Interviewer: The target is a DUF4397 domain-containing protein from Actinomycetota.

Target sequence, possibly a single domain: MTVHDPEDSPAPLPDGSYDVFVVNADDLPTAGGSTTALDLTIVSGEHRAETFALTAPVRLGEPTDLIGLPATLTIDAGAPSVRIDR

Starting nanobody, numbered sequentially along the chain: QVQLVESGGGLVQPRGSLRLSCAASGFTSSILLYSWYRQAPGKEREMVSTIFTINGRTNYSDSVKGRFTISRDNAKNTVYLHMNSLKPEDTAVYYCNAILKGISPWGQGTQVTVSS

The predicted pose of the binder on its target:
Amino acid sequence: MTVHDPEDSPAPLPDGSYDVFVVNADDLPTAGGSTTALDLTIVSGEHRAETFALTAPVRLGEPTDLIGLPATLTIDAGAPSVRIDR
Amino acid sequence: QVQLVESGGGLVQPRGSLRLSCAASGFTSSILLYSWYRQAPGKEREMVSTIFTINGRTNYSDSVKGRFTISRDNAKNTVYLHMNSLKPEDTAVYYCNAILKGISPWGQGTQVTVSS
Repeated sequence: MTVHDPEDSPAPLPDGSYDVFVVNADDLPTAGGSTTALDLTIVSGEHRAETFALTAPVRLGEPTDLIGLPATLTIDAGAPSVRIDR
Repeated sequence: QVQLVESGGGLVQPRGSLRLSCAASGFTSSILLYSWYRQAPGKEREMVSTIFTINGRTNYSDSVKGRFTISRDNAKNTVYLHMNSLKPEDTAVYYCNAILKGISPWGQGTQVTVSS
């Protein structure tokens, strides 16, 4: 039996891989060190020009050096991850 | 209300040049990124070029590298697309896009037609 939840709102992005650019980056302090808050923009497909926010659990380098870098955003079972192309 | 107004489109012969402009106004937060996209008949809108405001970094699609140059004038809040060595496959409506925190406005587009 298939049940459709009436509150089934779409997730911001479906599972898949997306070509993105880093449009903003900030260091965020934590008790165990720094994390990196990223804003990403998608460059192609039906989500082009949309933005996606993600926090990496480590420091990825100087924030201004990250801005403009290409990256790959992957959504796997709703879980986002990013790999920045250096 | 953020507005992006494109201009400079027109009809041009192959191997010709054209400069597009995009003027931004009405923004209340900093523009992080300007982009040019284009859409040819029967095709999806595709990225052409980007420029980041904080560090001036640029990106180009492979189809336009070496022929197109993106630049901006901070004093006028205007971004340009300098198009050289134009080809019939560059025929499209060209759209300006900006990324601000929480918003991604589009211009209404300007037509570029490259004909023989």

Designer: All structures and outcomes here are computed from models of the interface, not measured.

Interviewer: What does L32->Y/I54->R/N55->R/R57->H do to the nanobody?

Designer: Predicted affinity falls steeply, so the starting design remains the reference, our best so far. In its CDR2 loop, N55 hydrogen-bonds to the target backbone at T64 and I67, and R57 at D65 and I67. The variant cannot be placed reliably. Changing the reach of those side chains may break the bonds, though all four substitutions are suspects.

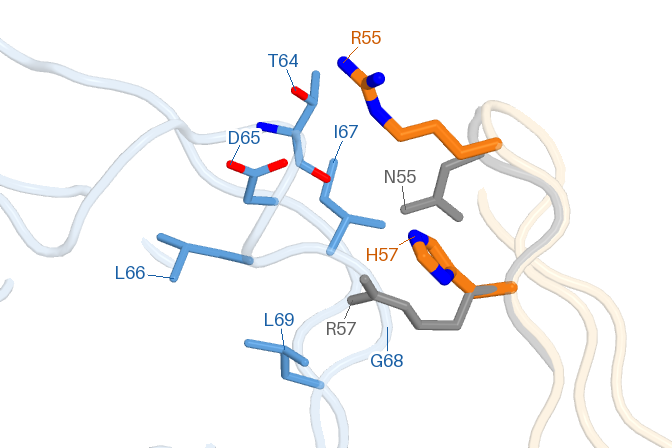
N55->R/R57->H overlaid on the reference pose, with old side chains gray, new ones orange and target residues T64 to L69 blue. These views use one predicted model apiece and draw its polar contacts as dashes; the text goes by what most predictions agree on, which may be fewer bonds.

Interviewer: What about T53->S/S104->D?

Designer: The calculation strongly disfavors it. Binder T53 has no consistent contact, while S104, in CDR3, rests against target A49 and hydrogen-bonds to its backbone. Aspartate cannot donate a hydrogen bond as serine does, which might matter in this arrangement, but there is no dependable model of the new contacts.

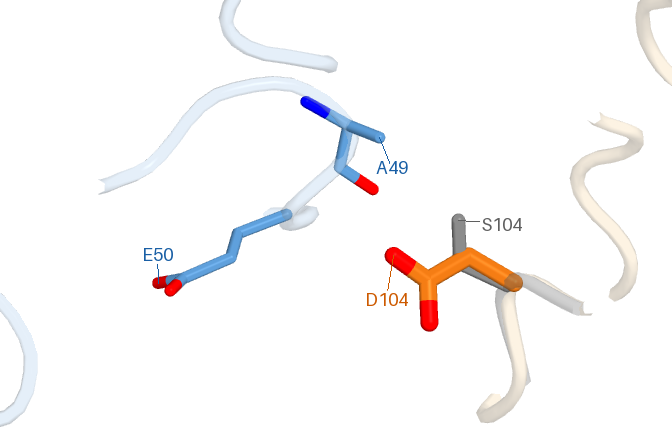
S104->D overlaid on the reference pose, beside target A49 and E50.

Interviewer: And F52->E/I54->E/N55->T/I99->V?

Designer: Computed binding goes down sharply. Binder F52 normally covers target F21, V23, I67 and G68, with binder I54 also against I67. The variant's placement is uncertain, but burying glutamates on such a nonpolar patch would probably be costly, since they must shed water to sit there.

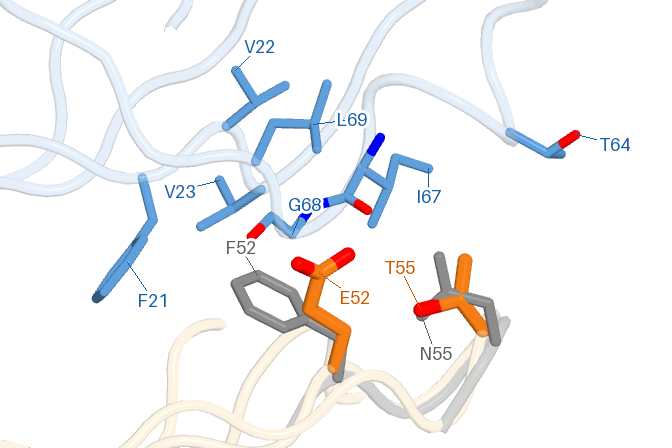
F52->E/N55->T superimposed on the reference pose, near target F21, V23, T64 and I67.

Interviewer: How does L32->S/N55->F/R57->N/S104->I fare?

Designer: It is far inferior by the score, and no convincing complex emerges. Binder N55, R57 and S104 all hydrogen-bond to the target backbone in the reference. Phenylalanine and isoleucine side chains cannot do that, and asparagine is much shorter than arginine, so lost polar anchoring is a plausible cause.

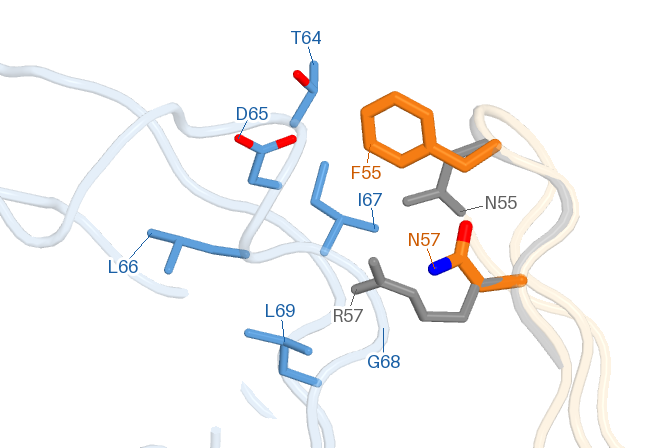
N55->F/R57->N laid onto the reference pose, alongside target T64 to L69.

Interviewer: What happens with L33->G/F52->M/N55->T/N59->R?

Designer: Predicted affinity falls. Binder L33 leans on target V23, while binder N59 touches target F21 and hydrogen-bonds to the backbone of G68. Glycine removes the leucine side chain, and arginine may be too long for the asparagine's job. Without a trustworthy pose, I cannot separate these from the other substitutions.

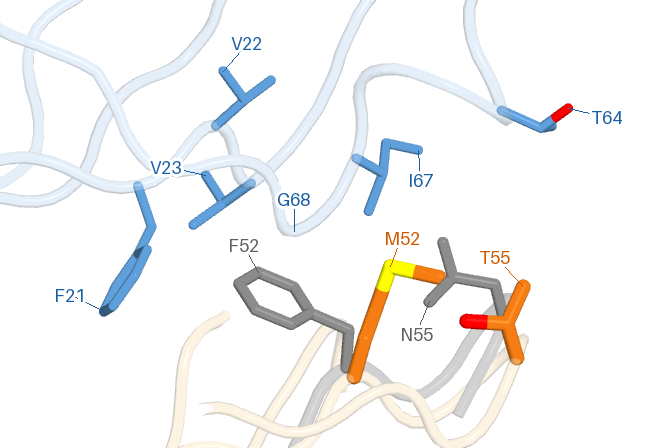
F52->M/N55->T overlaid on the reference pose, with target F21, V23, T64 and I67.

Interviewer: And L32->A/L33->W/I99->L/S104->P?

Designer: That is computed to be highly unfavorable, with the binding geometry unresolved. Tryptophan may crowd target V23, and proline lacks the hydroxyl that serine offers target A49. Even leucine changes the shape at binder position 99, where isoleucine lies against target T41 and T51.

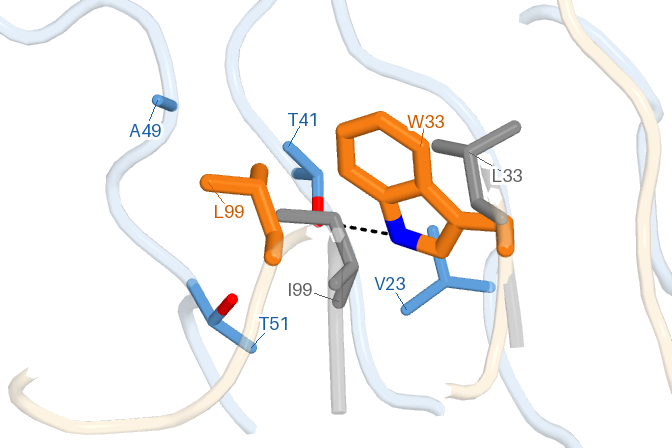
L33->W/I99->L with target V23, T41, A49 and T51.

Interviewer: What does I31->T/F52->L/T53->S/I54->T give?

Designer: Predicted affinity rises, and this variant becomes the reference. Binder L52 keeps target I67 and G68 but gives up F21 and V23, while binder T54 only grazes I67. Positions 31 and 53 make no stable contact before or after.

Elsewhere, binder L33 gains target F21, framework M47 gains target V43, and binder N59 gains target P70. Smaller CDR2 side chains may let their neighbors settle closer, although no single substitution can take the credit.

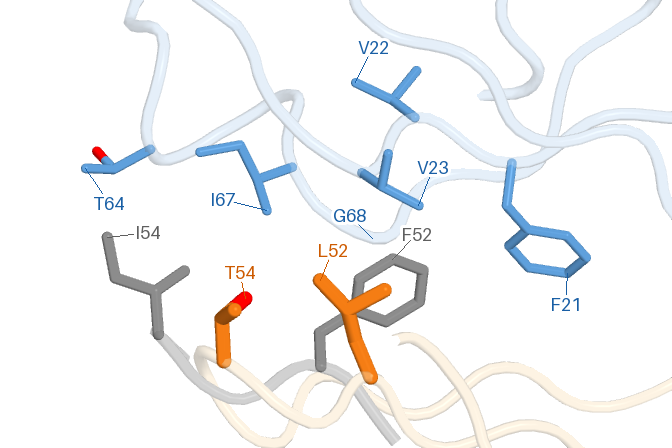
F52->L/I54->T beside target F21, V23, I67 and G68.

Interviewer: From there, what about L100->E/I103->T?

Designer: Computed binding is essentially unchanged, so neither substitution is kept. Both binder positions merely brush target A49, before and after. They seem peripheral enough to accept polar side chains in place of hydrophobic ones.

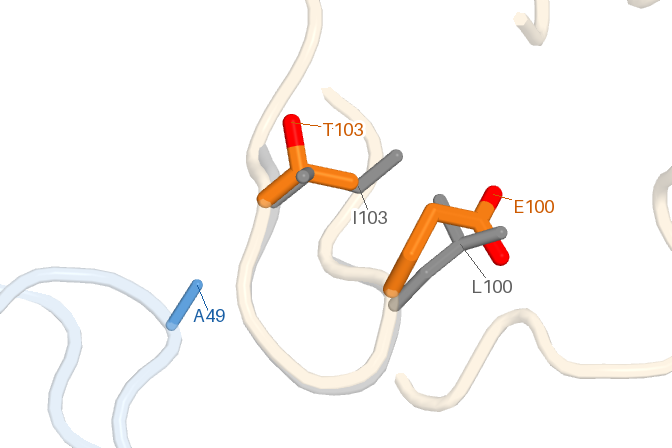
L100->E/I103->T near target A49.

Interviewer: How does N59->W/G102->V compare?

Designer: It is heavily disfavored by the calculation. Binder W59 still lies against target F21 and P70, but the asparagine's hydrogen bond to target G68 disappears. So does the backbone-to-backbone bond between binder G102 and target A49, perhaps because valine cannot adopt glycine's conformation. Binder I99 picks up target T41, which apparently does not compensate.

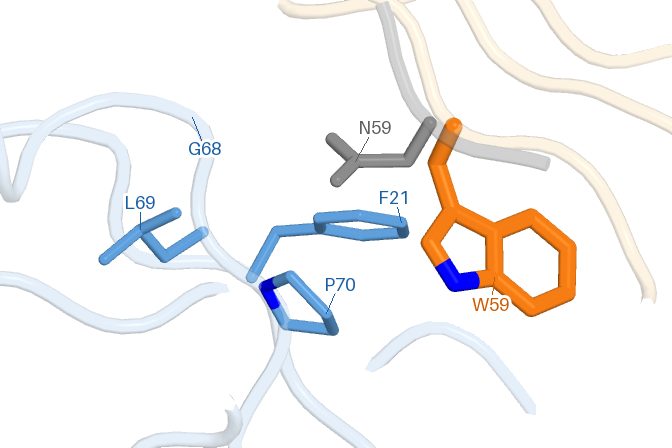
N59->W with target F21, G68, L69 and P70.

Interviewer: What about T50->I/N55->S/N59->M/I99->F?

Designer: Predicted affinity falls a long way, and the model finds no reliable fit. In the current reference, binder I99 nestles against target V43, R48 and A49, where a rigid phenyl ring may not fit. Methionine also cannot reproduce the bond from binder N59 to target G68, and serine at 55 may fall short of target I67.

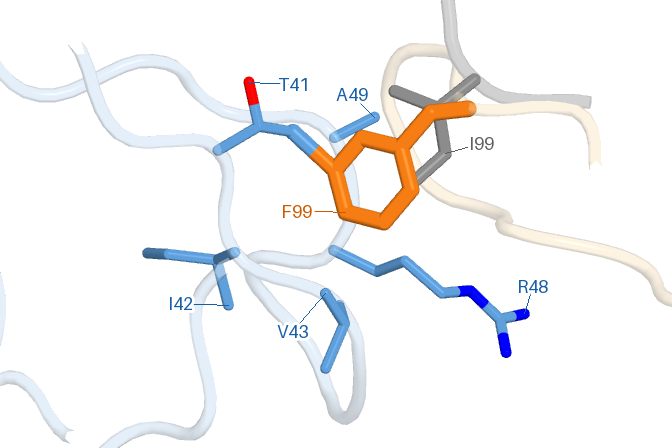
I99->F among target T41, V43, R48 and A49.

Interviewer: And N55->L/R57->H?

Designer: Computed binding goes down greatly. Both original residues hydrogen-bond to the backbone of target I67, and binder R57 also bonds to target D65 while lying along G68 and L69. Leucine resembles asparagine in size but has no polar group, and histidine lacks arginine's reach. The new contacts are uncertain, but the result suggests that at least one of these residues is an anchor.

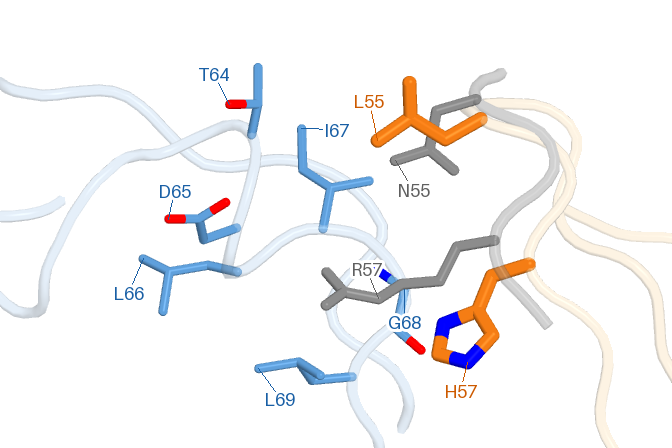
N55->L/R57->H alongside target T64 to L69.

Interviewer: What comes of S30->G/T31->I/L52->F/S53->T?

Designer: It is inferior by the score. The restored binder F52 touches target F21 and G68, where leucine touches I67 and G68, and binder M47 loses target V43. The other three positions have no lasting contact either way. This fits the idea that bulk at 52 hinders neighboring contacts, though indirect effects on loop shape remain possible.

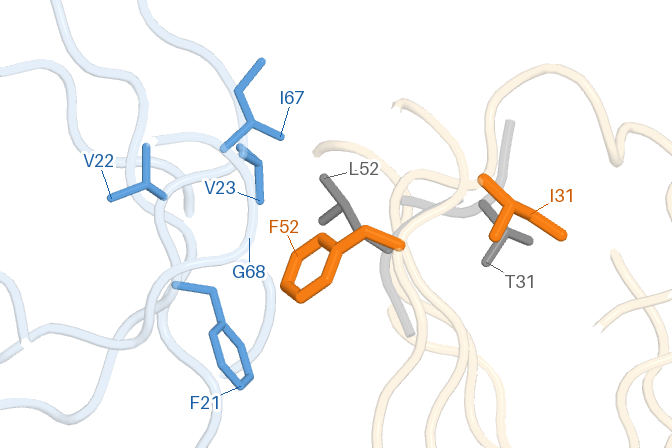
T31->I/L52->F with target F21, V23, I67 and G68.

Interviewer: How about L100->E/S104->D?

Designer: Predicted affinity rises substantially, making this the new reference. Binder S104 hydrogen-bonds to target R48 in the outgoing reference, whereas D104 forms a salt bridge with that arginine and also rests on target A49. Binder E100 has no persistent contact, and binder I99 trades target V43 for T41.

The charge pair is the likeliest explanation, since L100->E also appears in a neutral variant, but aspartate is not tested alone. Notice that S104->D with T53->S is strongly disfavored in the starting design, where the serine bonds to target A49 instead. Its value seems to depend on how the surrounding interface positions it.

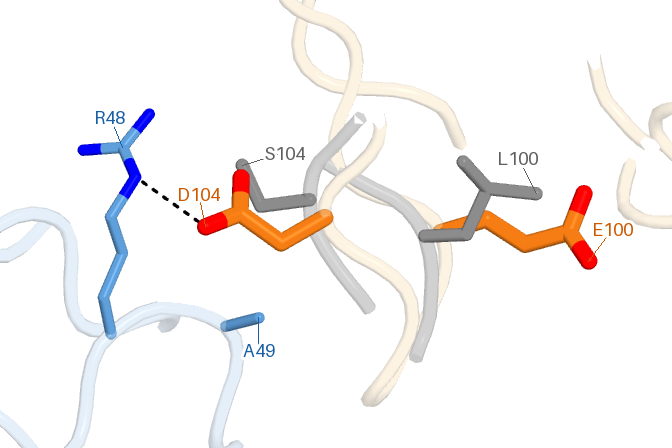
L100->E/S104->D beside target R48 and A49.

Interviewer: What does N59->T/D104->E do?

Designer: The pair is computed to be very unfavorable and yields no credible pose. Glutamate keeps the charge, but its extra methylene could misalign the salt bridge to target R48. Alternatively, threonine at binder position 59 may be too short to reach the backbone of target G68.

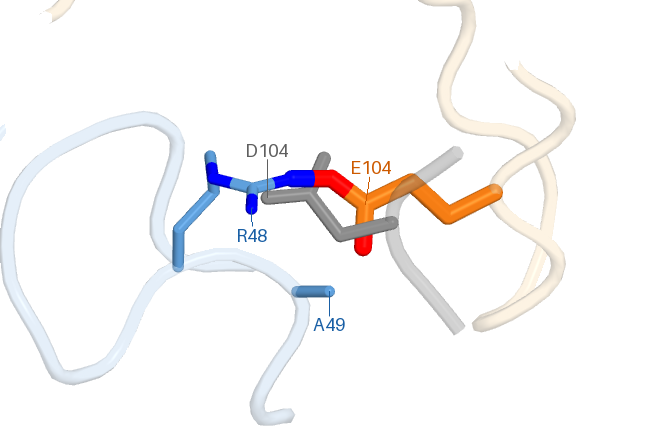
D104->E next to target R48 and A49.

Interviewer: And N59->Y/N97->W/G102->I/D104->L?

Designer: Computed binding drops steeply. The reference holds target R48 through binder N97 and D104, and the backbone of target A49 through binder G102. Large hydrophobic replacements would probably dismantle that polar network, while tyrosine endangers the bond to target G68. The model cannot say where this variant sits.

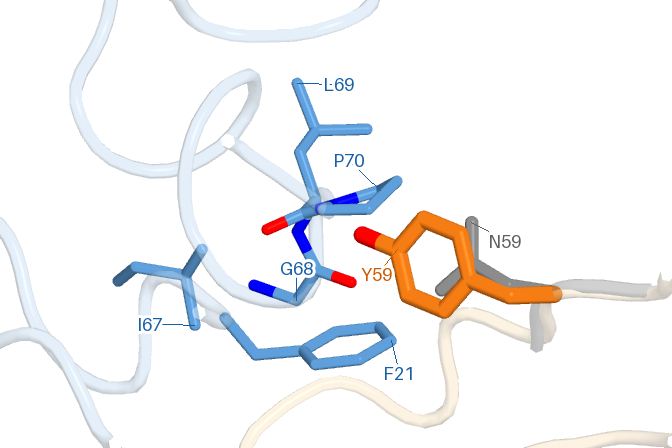
N59->Y superimposed on the reference pose, near target F21, G68 and P70.

Interviewer: What happens with L33->A/T50->V/L52->F/G102->V?

Designer: By the score it is much inferior, and the nanobody shifts on the target. Binder A33 loses target F21, and binder V102 loses the backbone bond to target A49. Binder V50 retains F21 and F52 adds it, yet framework Y37 loses its hydrogen bond to target R48, and framework R45 comes near that same positive charge.

Binder R57 and N59 also let go of target T64 and P70, respectively. New contacts, from binder L32 to target V23 and from Y37 to the backbone of target V43, seem insufficient to offset all this.

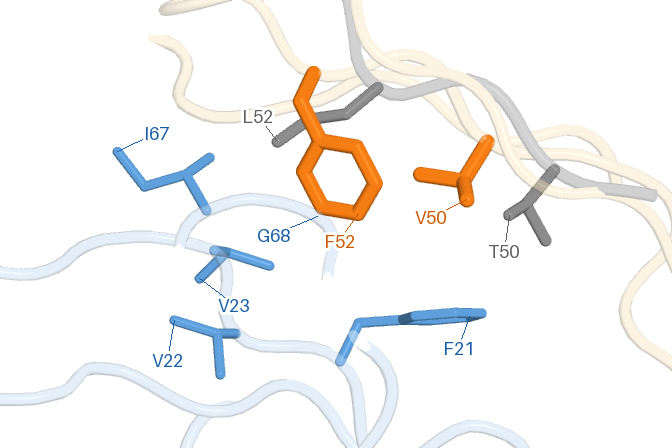
T50->V/L52->F with target F21, V23, I67 and G68.

Interviewer: How does N55->T/I99->K turn out?

Designer: Predicted affinity falls sharply, with no well-defined complex. Binder I99 sits against target T41, R48 and A49, so lysine would probably bring a positive charge close to the arginine. Threonine at 55 may also miss the asparagine's bond to target I67, and either effect could be responsible.

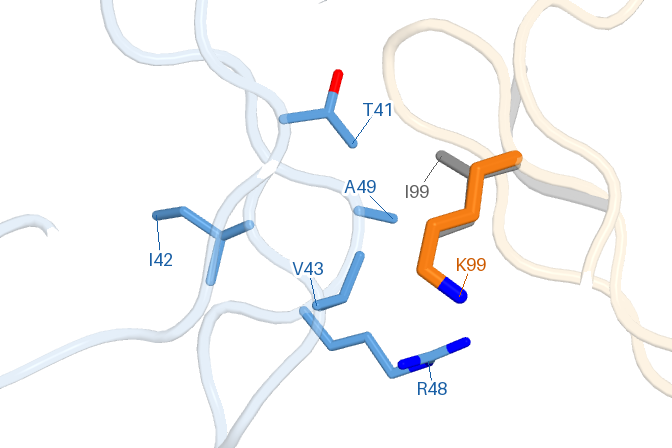
I99->K laid onto the reference pose, among target T41, V43, R48 and A49.

Interviewer: And L52->D/N55->R/R57->K/N97->Y?

Designer: This variant is strongly disfavored by the calculation. Aspartate would put a charge where binder L52 meets target V23, I67 and G68. Lysine keeps the charge of binder R57 but lacks its branched guanidinium group, suited to bridging the target backbone at T64 and I67. The bonds from binder N55 and N97 are at risk too, though the pose is too uncertain to check.

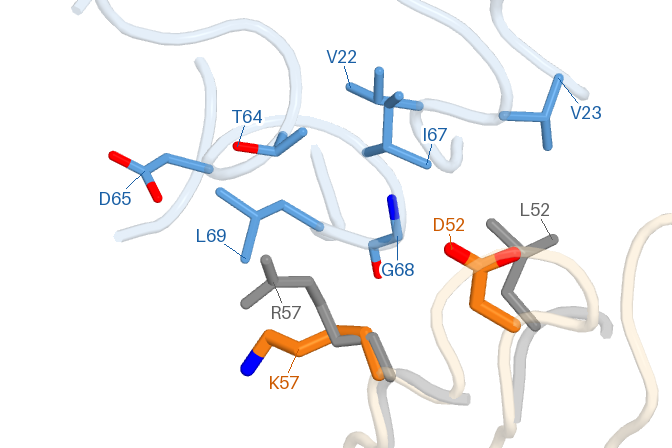
L52->D/R57->K overlaid on the reference pose, with target V23, T64, I67 and G68.

Interviewer: Which design is best overall?

Designer: The one carrying I31->T/F52->L/T53->S/I54->T/L100->E/S104->D. Its predicted affinity is far above the starting design's, and its interface is modelled with confidence.

Final sequence: QVQLVESGGGLVQPRGSLRLSCAASGFTSSTLLYSWYRQAPGKEREMVSTILSTNGRTNYSDSVKGRFTISRDNAKNTVYLHMNSLKPEDTAVYYCNAIEKGIDPWGQGTQVTVSS

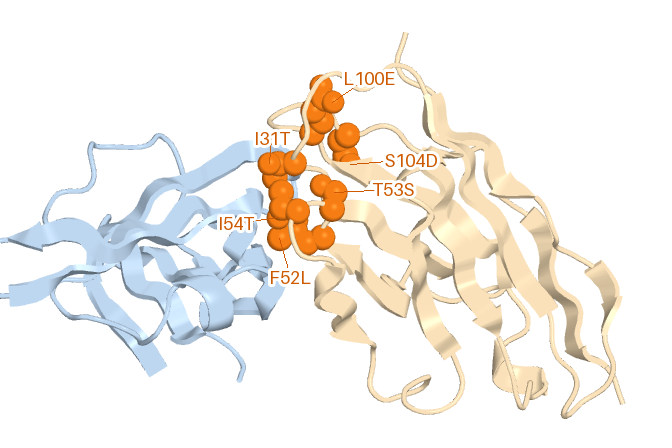
The whole final complex, with the target pale blue, the binder pale orange and side chains that differ from the start as orange spheres.

Interviewer: So what does this target want from a binder?

Designer: The predictions favor uncharged, moderately sized side chains over the hydrophobic surface of target F21, V23, V43 and I67, supplied by binder L33, M47, T50 and L52. Beside that surface, they favor hydrogen bonds from binder N55, R57 and N59 to the target backbone at T64, I67 and G68.

Around target R48, they favor aspartate at binder position 104 when it is placed to form a salt bridge, hydrogen bonds from Y37 and N97, and nonpolar support from I99 and W106. Glycine at 102 pairs its backbone with that of target A49, while binder positions 100 and 103 tolerate polar residues.

They argue against charge at binder position 52, positive charge near target R48, branched side chains at 102, and replacing N55, R57 or N59. Because every variant combines substitutions, these preferences are inferred from recurring patterns, and each may depend on the rest of the interface.